Designing a nanobody against an Apea-like HEPN domain-containing protein

How can a binder cover a patch of greasy helical side chains while also suiting the charged and polar groups around it? That is the problem posed by this site on an Apea-like HEPN domain-containing protein from Alphaproteobacteria.

Target sequence: MLFEINAVSPRNFSTRKQWLQNVLDEAVDKENSTLSDMNLNSRAAALMLEAMRVFCVGNWISTLIVSQATIDAALWGEDELHGINTNKLRTDADYVWLRNRRNTILHSVPEVTPITLHDFNLENESLEKDAKRALLLTIRGLTSFLY

Starting nanobody: QVQLVESGGGLVQAGGSLRLSCAASGRILQTRPVGWFRQAPGKEREIVGAISASGRRTYYADSVRGRVTISRDYAQNTVYLQMNSLKPEDTAVYYCAAALFWFLLLLFLELGYDYWGQGTQVTVSS

Predicted complex (target, then binder):
């Protein structure tokens, strides 16, 4: 018997793509045209693109993990002095939440209940909400504080 | 299999003008941002400019700003790159590509483009 992985529905993909495009448009609208001369370091940019792609196909856990990896890559670039405001990305409650959420997924932390199959079956809407928040924070953090 | 096709390349004297076209089957060009890239011999491929799916936003690289215009013709399902005041350093193979998202920080990355044309040669003689 062949195992099949179902393709994402085109409707769900398009809805998620449109939501995400609206987030990107709002971030660009808050930044002026001088952003055209700035580049996110290539590792962080690739991870951001990956997070957006896995979000569109509905991989909420992957979205959370890769979103935090994007922030880490942007903070761990070799030249943190190029106008990067790292204080907000390290200490603001929203970015602390993102880091902690990623950690509870990746690690068996003492006194923290791991994610189980029950969470997937009953908490998919909650995981989607968290994935959306993670992407929003990542996009806004990188566009508002790094360039 | 969706494929983008560039046309309009050729030989032109410095100071001249040229219009490149990008066409595709289906609705790819109607629903996606389009980027124009170029690659000169011995150099890395670089973005020339891009236009959003709606046509309301454009980007132009500094090396070509003021000399190029990207436009869409929805009736013809075509994206154009108009190049004026051409210089010998504009000599390159020019590619159009369709992106998944409009986000300026990612438009420079070739990985952000799912569909690519085969390229058209532009040669500017001095």
């Amino acid at each position: 018997m062949l195992f099949e992985i179902n393709a994402v529905s085109p409707r769900n993909f398009s809805t998620r793509k449109q939501w995400l495009q609206n987030v990107l448009d709002e971030a660009v609208d808050k930044e002026n045209s001088t952003l055209s001369d700035m580049n996110l370091n290539s590792r962080a940019a690739a991870l951001m693109l990956e997070a957006m792609r896995v979000f569109c196909v509905g991989n909420w856990i992957s979205t959370l993990i890769v979103s935090q990896a994007t922030i880490d890559a942007a903070l761990w670039g070799e030249d943190e002095l190029h106008g990067i405001n790292t204080n907000k990305l390290r200490t603001d409650a929203d970015y602390v939440w993102l880091r902690n959420r990623r950690n509870t997924i990746l690690h068996s932390v003492p006194e923290v209940t791991p994610i189980t199959l029950h969470d997937f079956n009953l908490e998919n809407e909650s995981l989607e909400k968290d994935a959306k928040r993670a992407l929003l924070l990542t996009i806004r953090g990188l566009t508002s504080f790094l360039y | 299999q969706v494929q983008l096709v560039e046309s309009g390349g050729g030989l032109v004297q410095a100071g001249g003008s040229l219009r490149l076209s990008c066409a595709a089957s289906g609705r790819i060009l109607q629903t996606r941002p389009v980027g124009w890239f170029r690659q000169a011999p011995g150099k890395e491929r670089e973005i020339v400019g891009a236009i959003s799916a709606s046509g309301r936003r454009t980007y132009y690289a500094d090396s070509v700003r003021g000399r190029v215009t990207i436009s869409r013709d929805y009736a013809q399902n075509t994206v154009y790159l108009q190049m004026n005041s051409l210089k010998p350093e504009d000599t390159a193979v020019y590619y159009c590509a369709a992106a998944l998202f409009w986000f300026l920080l990612l438009l420079f990355l070739e990985l952000g483009y799912d569909y690519w044309g085969q390229g058209t040669q532009v040669t500017v003689s001095s």

Numbering runs sequentially along each chain and follows no antibody scheme. At the start, the binder's CDR3 loop lies across target L24, M48, L49 and M52, while binder R57 and D114 form salt bridges with target D29 and R53, respectively. Every structure and outcome here is predicted; none is measured. Each variant mutates the current lead, the best binder so far, and the contacts given for a binder residue are always target residues.

Q30 in CDR1 has no steady contact, and W102 in CDR3 hydrogen-bonds through its backbone to target Q21. What do Q30→S and W102→F do?

Result: The variant ranks far better and becomes the current lead. F102 keeps the backbone bond and S30 still has no steady partner, but binder T31 takes over from L100 in bonding to target K17. The loops may settle more favorably, though neither mutation can be credited alone.

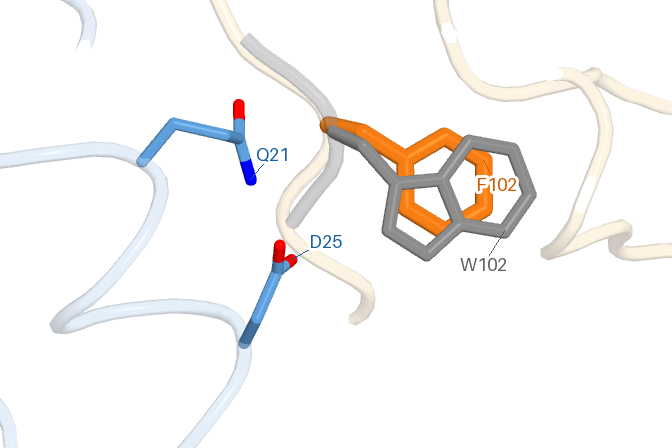
W102→F near target Q21 and D25, with the old side chain gray, the new one orange and target residues blue. Throughout, dashed lines are the polar contacts of just the one model drawn; the text goes by what most predictions agree on, which may be fewer bonds.

In CDR3, L104 rests on target V28 and L35, L109 meets A45, and G112 grazes L49 and R53. How do L104→P, L109→H and G112→A fare?

Result: They are predicted to improve binding and are carried forward. P104 keeps V28, H109 adds a hydrogen bond to the target L40 backbone, and A112 packs against L49. Proline and alanine may also stiffen the loop.

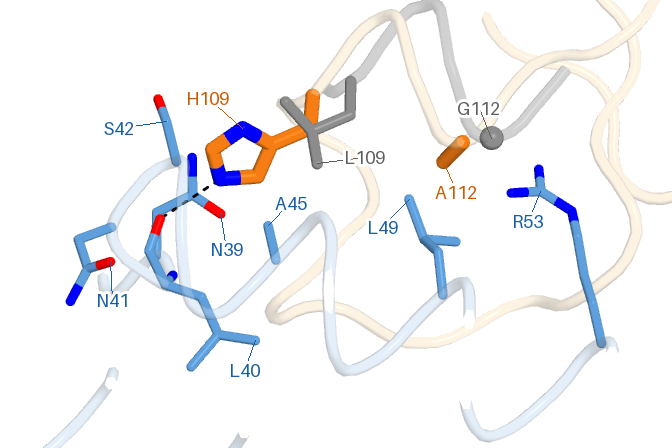
L109→H and G112→A beside target L40, A45 and L49.

R32 in CDR1 brushes target K17; in CDR3, F103 contacts L24, V28, I139 and T143, and L111 skims A46, L49 and R53. What follows from R32→P, F103→W and L111→I?

Result: The ranking hardly moves, and the lead stays. W103 hydrogen-bonds to T143 and I111 packs more closely, but binder T31 loses its bond and F101 loses Q21 and C56. Gains and losses may cancel.

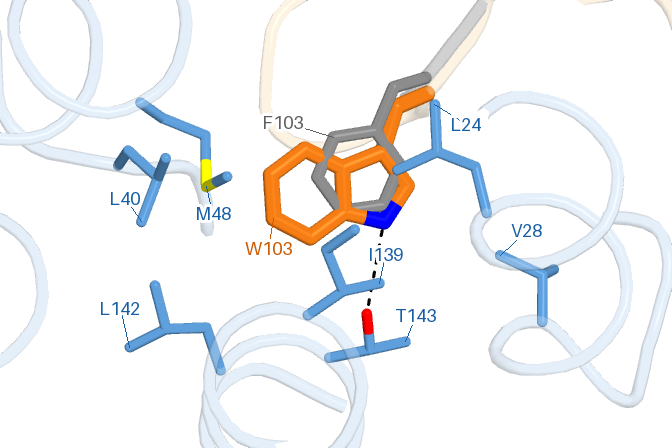
F103→W among target L24, M48, I139 and T143.

In CDR3, F101 sits among target K17, L20, Q21, L24, M52 and C56, L106 covers L40, A45, M48 and L49, and A112 meets L49. What about F101→L, L106→I and A112→Q?

Result: This variant ranks far worse. No reliable pose emerges, so its contacts are unknown. Reshaping three packed side chains at once may spoil the fit.

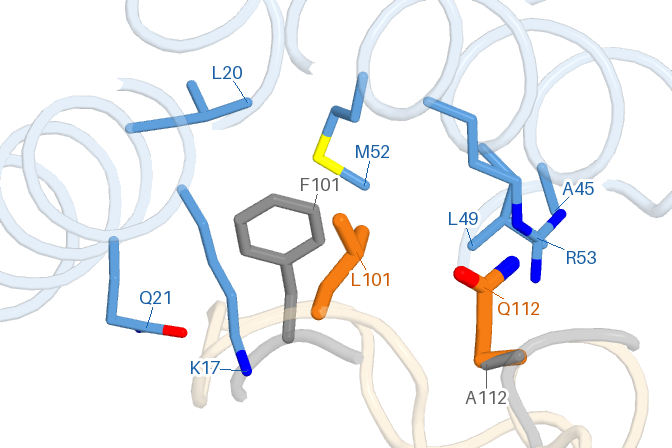
F101→L and A112→Q laid onto the earlier pose, near target L20, L49 and M52.

Y59 in CDR2 just reaches target S36, F102 bonds through its backbone to Q21, and A112 touches L49. Where do Y59→W, F102→L and A112→Y rank?

Result: They come out far behind in the prediction. W59 gains contacts with N32, S33 and L35, and the other two keep their partners. However, binder T31 loses its bond to K17 and R57 its salt bridge to D25. The bulky tyrosine may shift the binder.

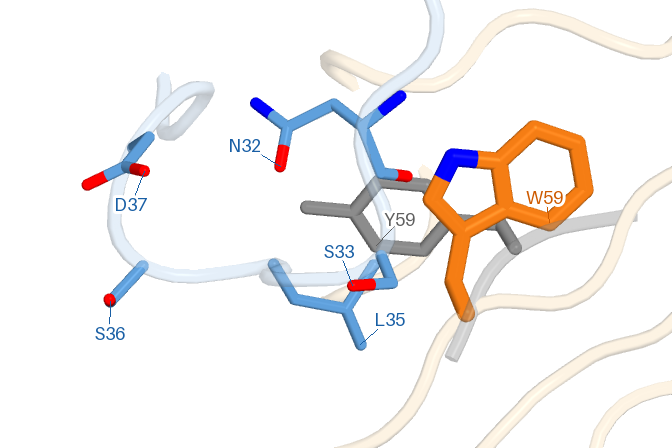
Y59→W beside target N32, S33 and L35.

T31 bonds through its backbone to target K17, F101 lies against the helices around L24 and M52, and D114 in CDR3 pairs with R53. What happens with T31→G, F101→P and D114→I?

Result: They are predicted to impair binding greatly. The binder adopts a different pose, with P101 on V28 and the R53 salt bridge gone. Losing the broad aromatic contact is a plausible cause.

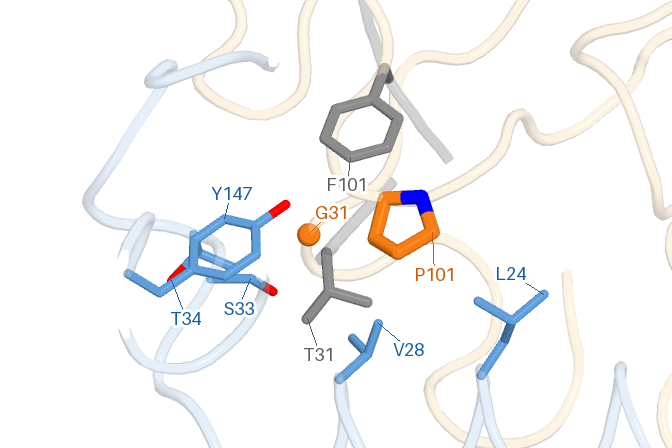
F101→P and T31→G near target V28 and Y147, with the old binder laid onto the new pose.

F102 bonds to target Q21, while H109 touches A45 and bonds to the L40 backbone. What do the reversions F102→W and H109→L do?

Result: The variant ranks level with the lead and is not kept. The Q21 and A45 contacts survive, but the L40 bond disappears. That bond seems dispensable, and the earlier gains may owe more to the accompanying mutations.

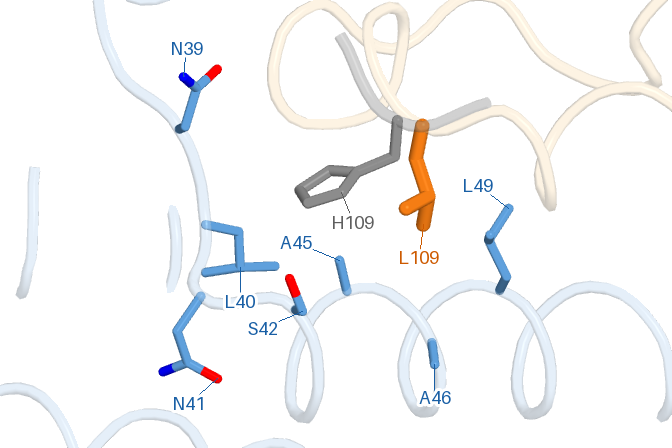
H109→L near target L40 and A45.

L111 lightly touches target A46, L49 and R53, and D114 forms a salt bridge with R53. How do L111→A and D114→N compare?

Result: Predicted binding is about the same, so the lead stands. Neutral N114 loses the salt bridge, while the A111 backbone bonds to R53. Either the new bond compensates or the charge pair contributes little.

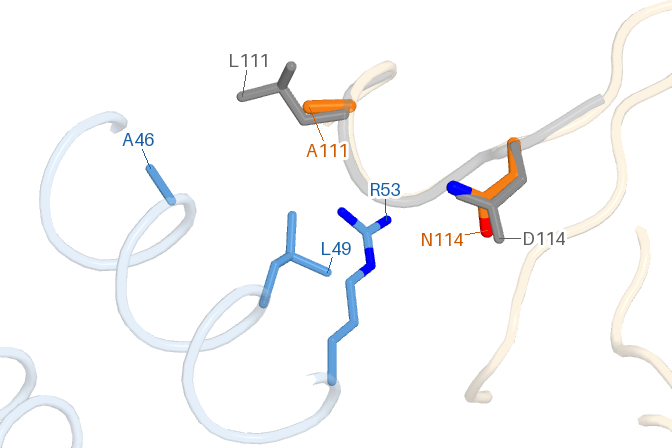
L111→A and D114→N beside target A46, L49 and R53.

Y59 grazes target S36, F102 bonds to Q21, and F103 lies against L24, V28, I139 and T143. What comes of Y59→F, F102→R and F103→W?

Result: The combination is expected to hurt greatly. R102 forms a salt bridge with D25 and W103 packs widely, but binder R57 loses D25, T31 loses its bond, and R32 sits near the like-charged target K17. The new charge may displace existing interactions rather than add to them.

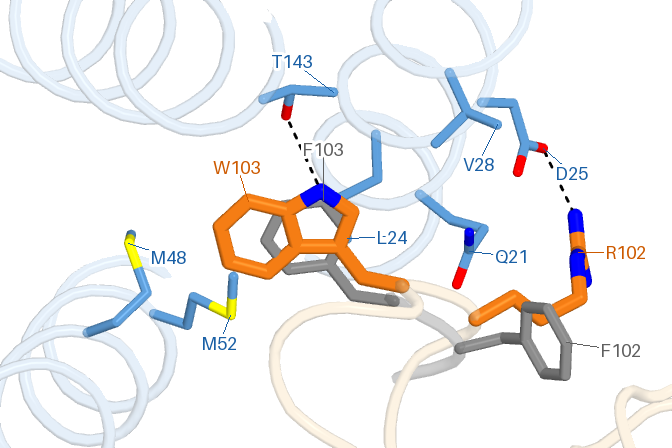
F103→W and F102→R near target Q21, D25, M48 and T143.

F102 bonds to target Q21, F108 in CDR3 leans on N39, and H109 contacts L40 and A45. How does the design respond to F102→K, F108→L and H109→A?

Result: It ranks far worse. L108 keeps N39, while A109 scarcely reaches A45. Like arginine, K102 takes target D25 from binder R57, with the same disturbances around target K17. The repeat suggests that positive charge suits position 102 poorly.

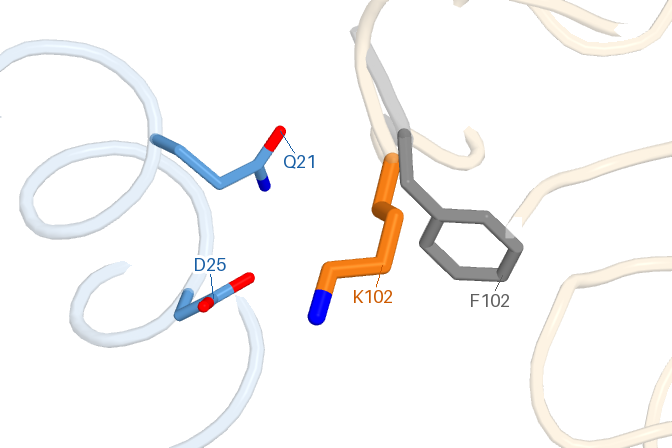
F102→K beside target Q21 and D25.

F101 spans the patch around target L24 and M52, F102 bonds to Q21, and D114 pairs with R53. What is the effect of F101→L, F102→L and D114→W?

Result: The variant falls far behind in the prediction and cannot be placed with confidence. Both variants carrying L101 share this fate, hinting that leucine cannot replace the flat ring.

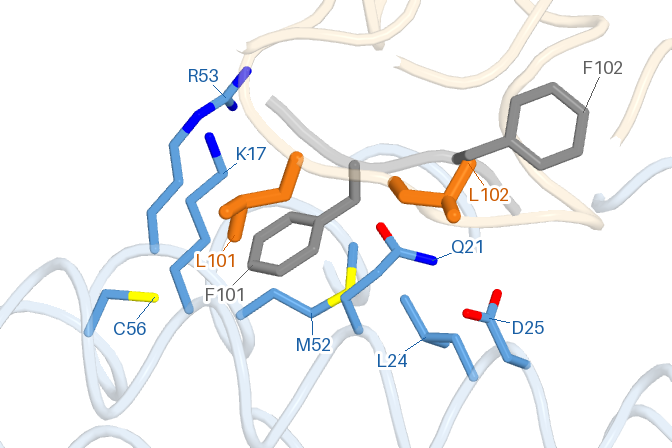
F101→L and F102→L laid onto the earlier pose, near target Q21, L24 and M52.

L111 skims target A46, L49 and R53, and A112 rests on L49. What do L111→Y and A112→P bring?

Result: A large loss of binding is predicted, with no dependable pose. Proline may bend the backbone unfavorably, or tyrosine may crowd the helix.

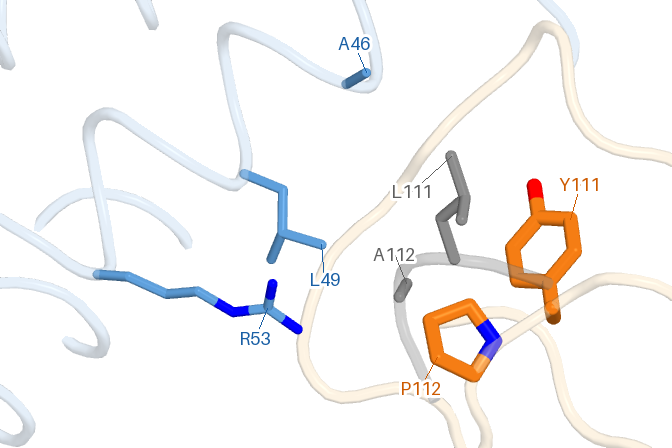
A112→P and L111→Y near target A46, L49 and R53.

L106 nestles against target L40, A45, M48 and L49, the last shared with A112. How do L106→Y and A112→G perform?

Result: They rank far worse, and the pose is again uncertain. Since earlier designs dock with G112, the larger, more polar tyrosine is the likelier cause.

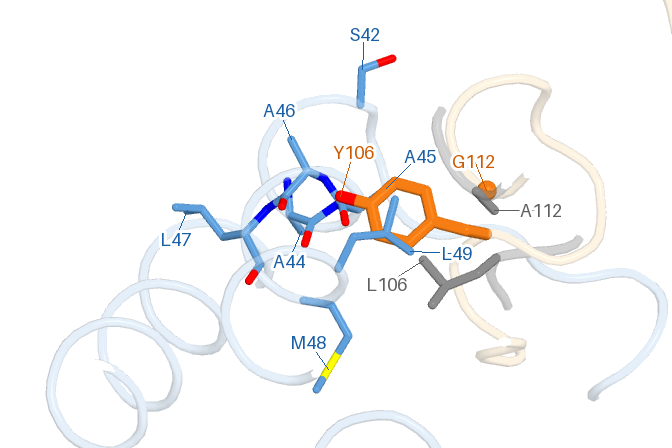
L106→Y and A112→G laid onto the earlier pose, near target A45, M48 and L49.

R57 in CDR2 pairs with target D25 and D29, F102 bonds to Q21, and L106 contacts L40, A45, M48 and L49. What about R57→N, F102→L and L106→V?

Result: The prediction is about even, leaving the lead unchanged. N57 loses both salt bridges, L102 keeps its bond, and V106 retains all but L40. New packing by binder I47 on L35 and L105 on T143 may compensate. L102 is tolerated here, so it probably does not explain the earlier losses alone.

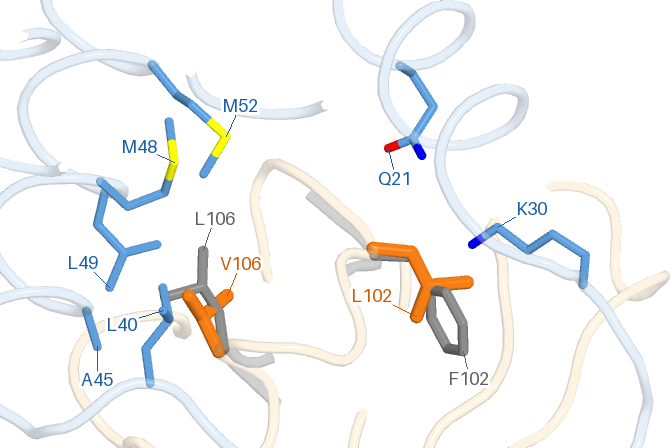
L106→V and F102→L near target Q21, A45, M48 and L49.

R57 pairs with target D25 and D29, F108 touches N39, and H109 meets L40 and A45. Where do R57→Y, F108→P and H109→S land?

Result: They rank about the same and are not retained. Y57 lies along D25, V28 and D29 and hydrogen-bonds to D29, while P108 and S109 have no steady partners. Tyrosine may stand in for arginine, and the contacts at 108 and 109 appear optional.

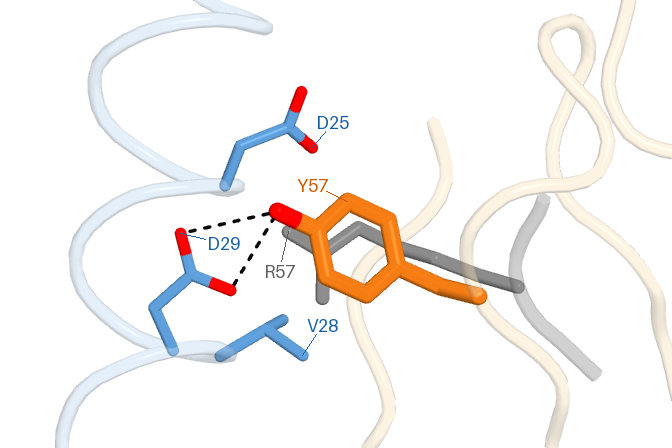
R57→Y beside target D25, V28 and D29.

L105 in CDR3 contacts target M38, L40, L142 and Y147 and shares a backbone bond with L40; H109 meets L40 and A45, and A112 meets L49. What do L105→Y, H109→S and A112→W do?

Result: This variant ranks worse. Y105 loses the L40 bond and S109 has no steady contact. W112 covers L49 and M52, while binder L106 loses L49. The two larger rings may push the loop out of place.

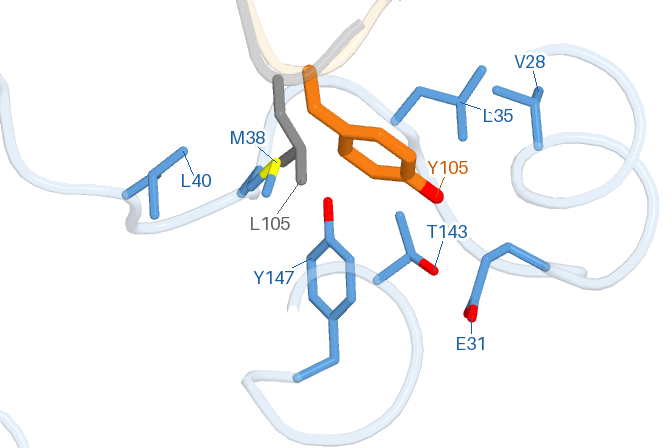
L105→Y among target V28, M38, L40 and Y147.

F101 reaches from target K17 to C56, F103 contacts L24, V28, I139 and T143, and L111 grazes A46, L49 and R53. How do F101→W, F103→L and L111→M fare?

Result: They are expected to hurt greatly. M111 packs more closely, but W101 loses K17, Q21 and C56 while gaining R53, and L103 keeps only L24. Shape seems to matter here beyond hydrophobicity alone.

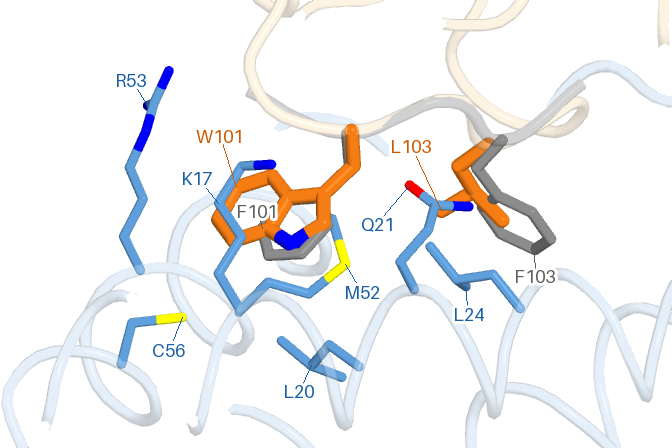
F101→W and F103→L near target L20, L24, M52 and R53.

P33 in CDR1 has no steady contact, Y59 brushes target S36, and F108 rests on N39. What follows from P33→V, Y59→G and F108→G?

Result: The variant comes out ahead in the prediction and becomes the current lead. The new residues make little or no contact. Elsewhere, binder I47 packs against L35, R57 bonds to the backbones of V28 and K30, and binder D62 no longer sits near the like-charged target D37. Removing two rings may let neighboring surfaces fit better.

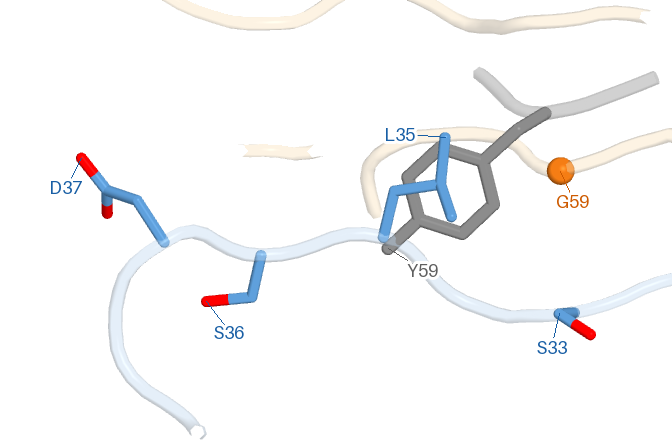
Y59→G near target S33, L35, S36 and D37.

This lead is the best design overall, ranking far better than the start with a confidently predicted interface. It carries Q30→S, P33→V, Y59→G, W102→F, L104→P, F108→G, L109→H and G112→A.

Final sequence: QVQLVESGGGLVQAGGSLRLSCAASGRILSTRVVGWFRQAPGKEREIVGAISASGRRTGYADSVRGRVTISRDYAQNTVYLQMNSLKPEDTAVYYCAAALFFFPLLLGHELAYDYWGQGTQVTVSS

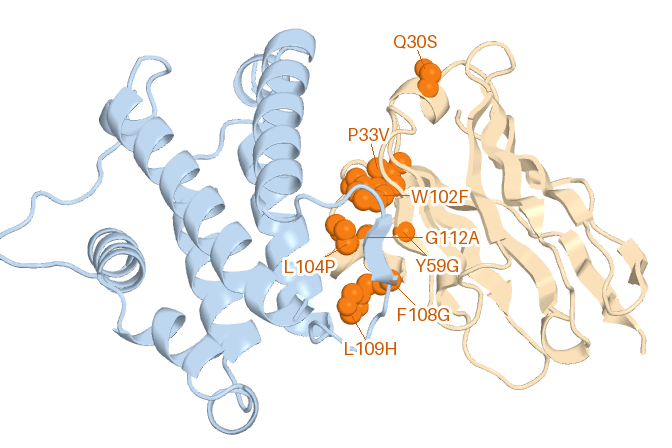
The final complex, with the target pale blue, the binder pale orange and side chains that differ from the start as orange spheres.

The predictions favor a hydrophobic CDR3 shaped to the target's helices. That means phenylalanine at binder 101 against target L20, L24 and M52, an aromatic ring at 103 reaching I139 and T143, leucine at 105 by L40 and L142, a modest aliphatic residue at 106 on A45, M48 and L49, and alanine at 112 against L49. Alongside these, binder T58, Y60 and R65 hydrogen-bond along target E31 to L35, though no variant tests them, and the best design has glycine at 59 and 108. The salt bridges from binder 57 and 114 and the hydrogen bond from 109 appear replaceable.

The predictions disfavor replacing F101, positive charge at 102, tyrosine at 105 or 106, and bulky residues or proline at 112. Because every variant combines mutations, each of these preferences remains an inference.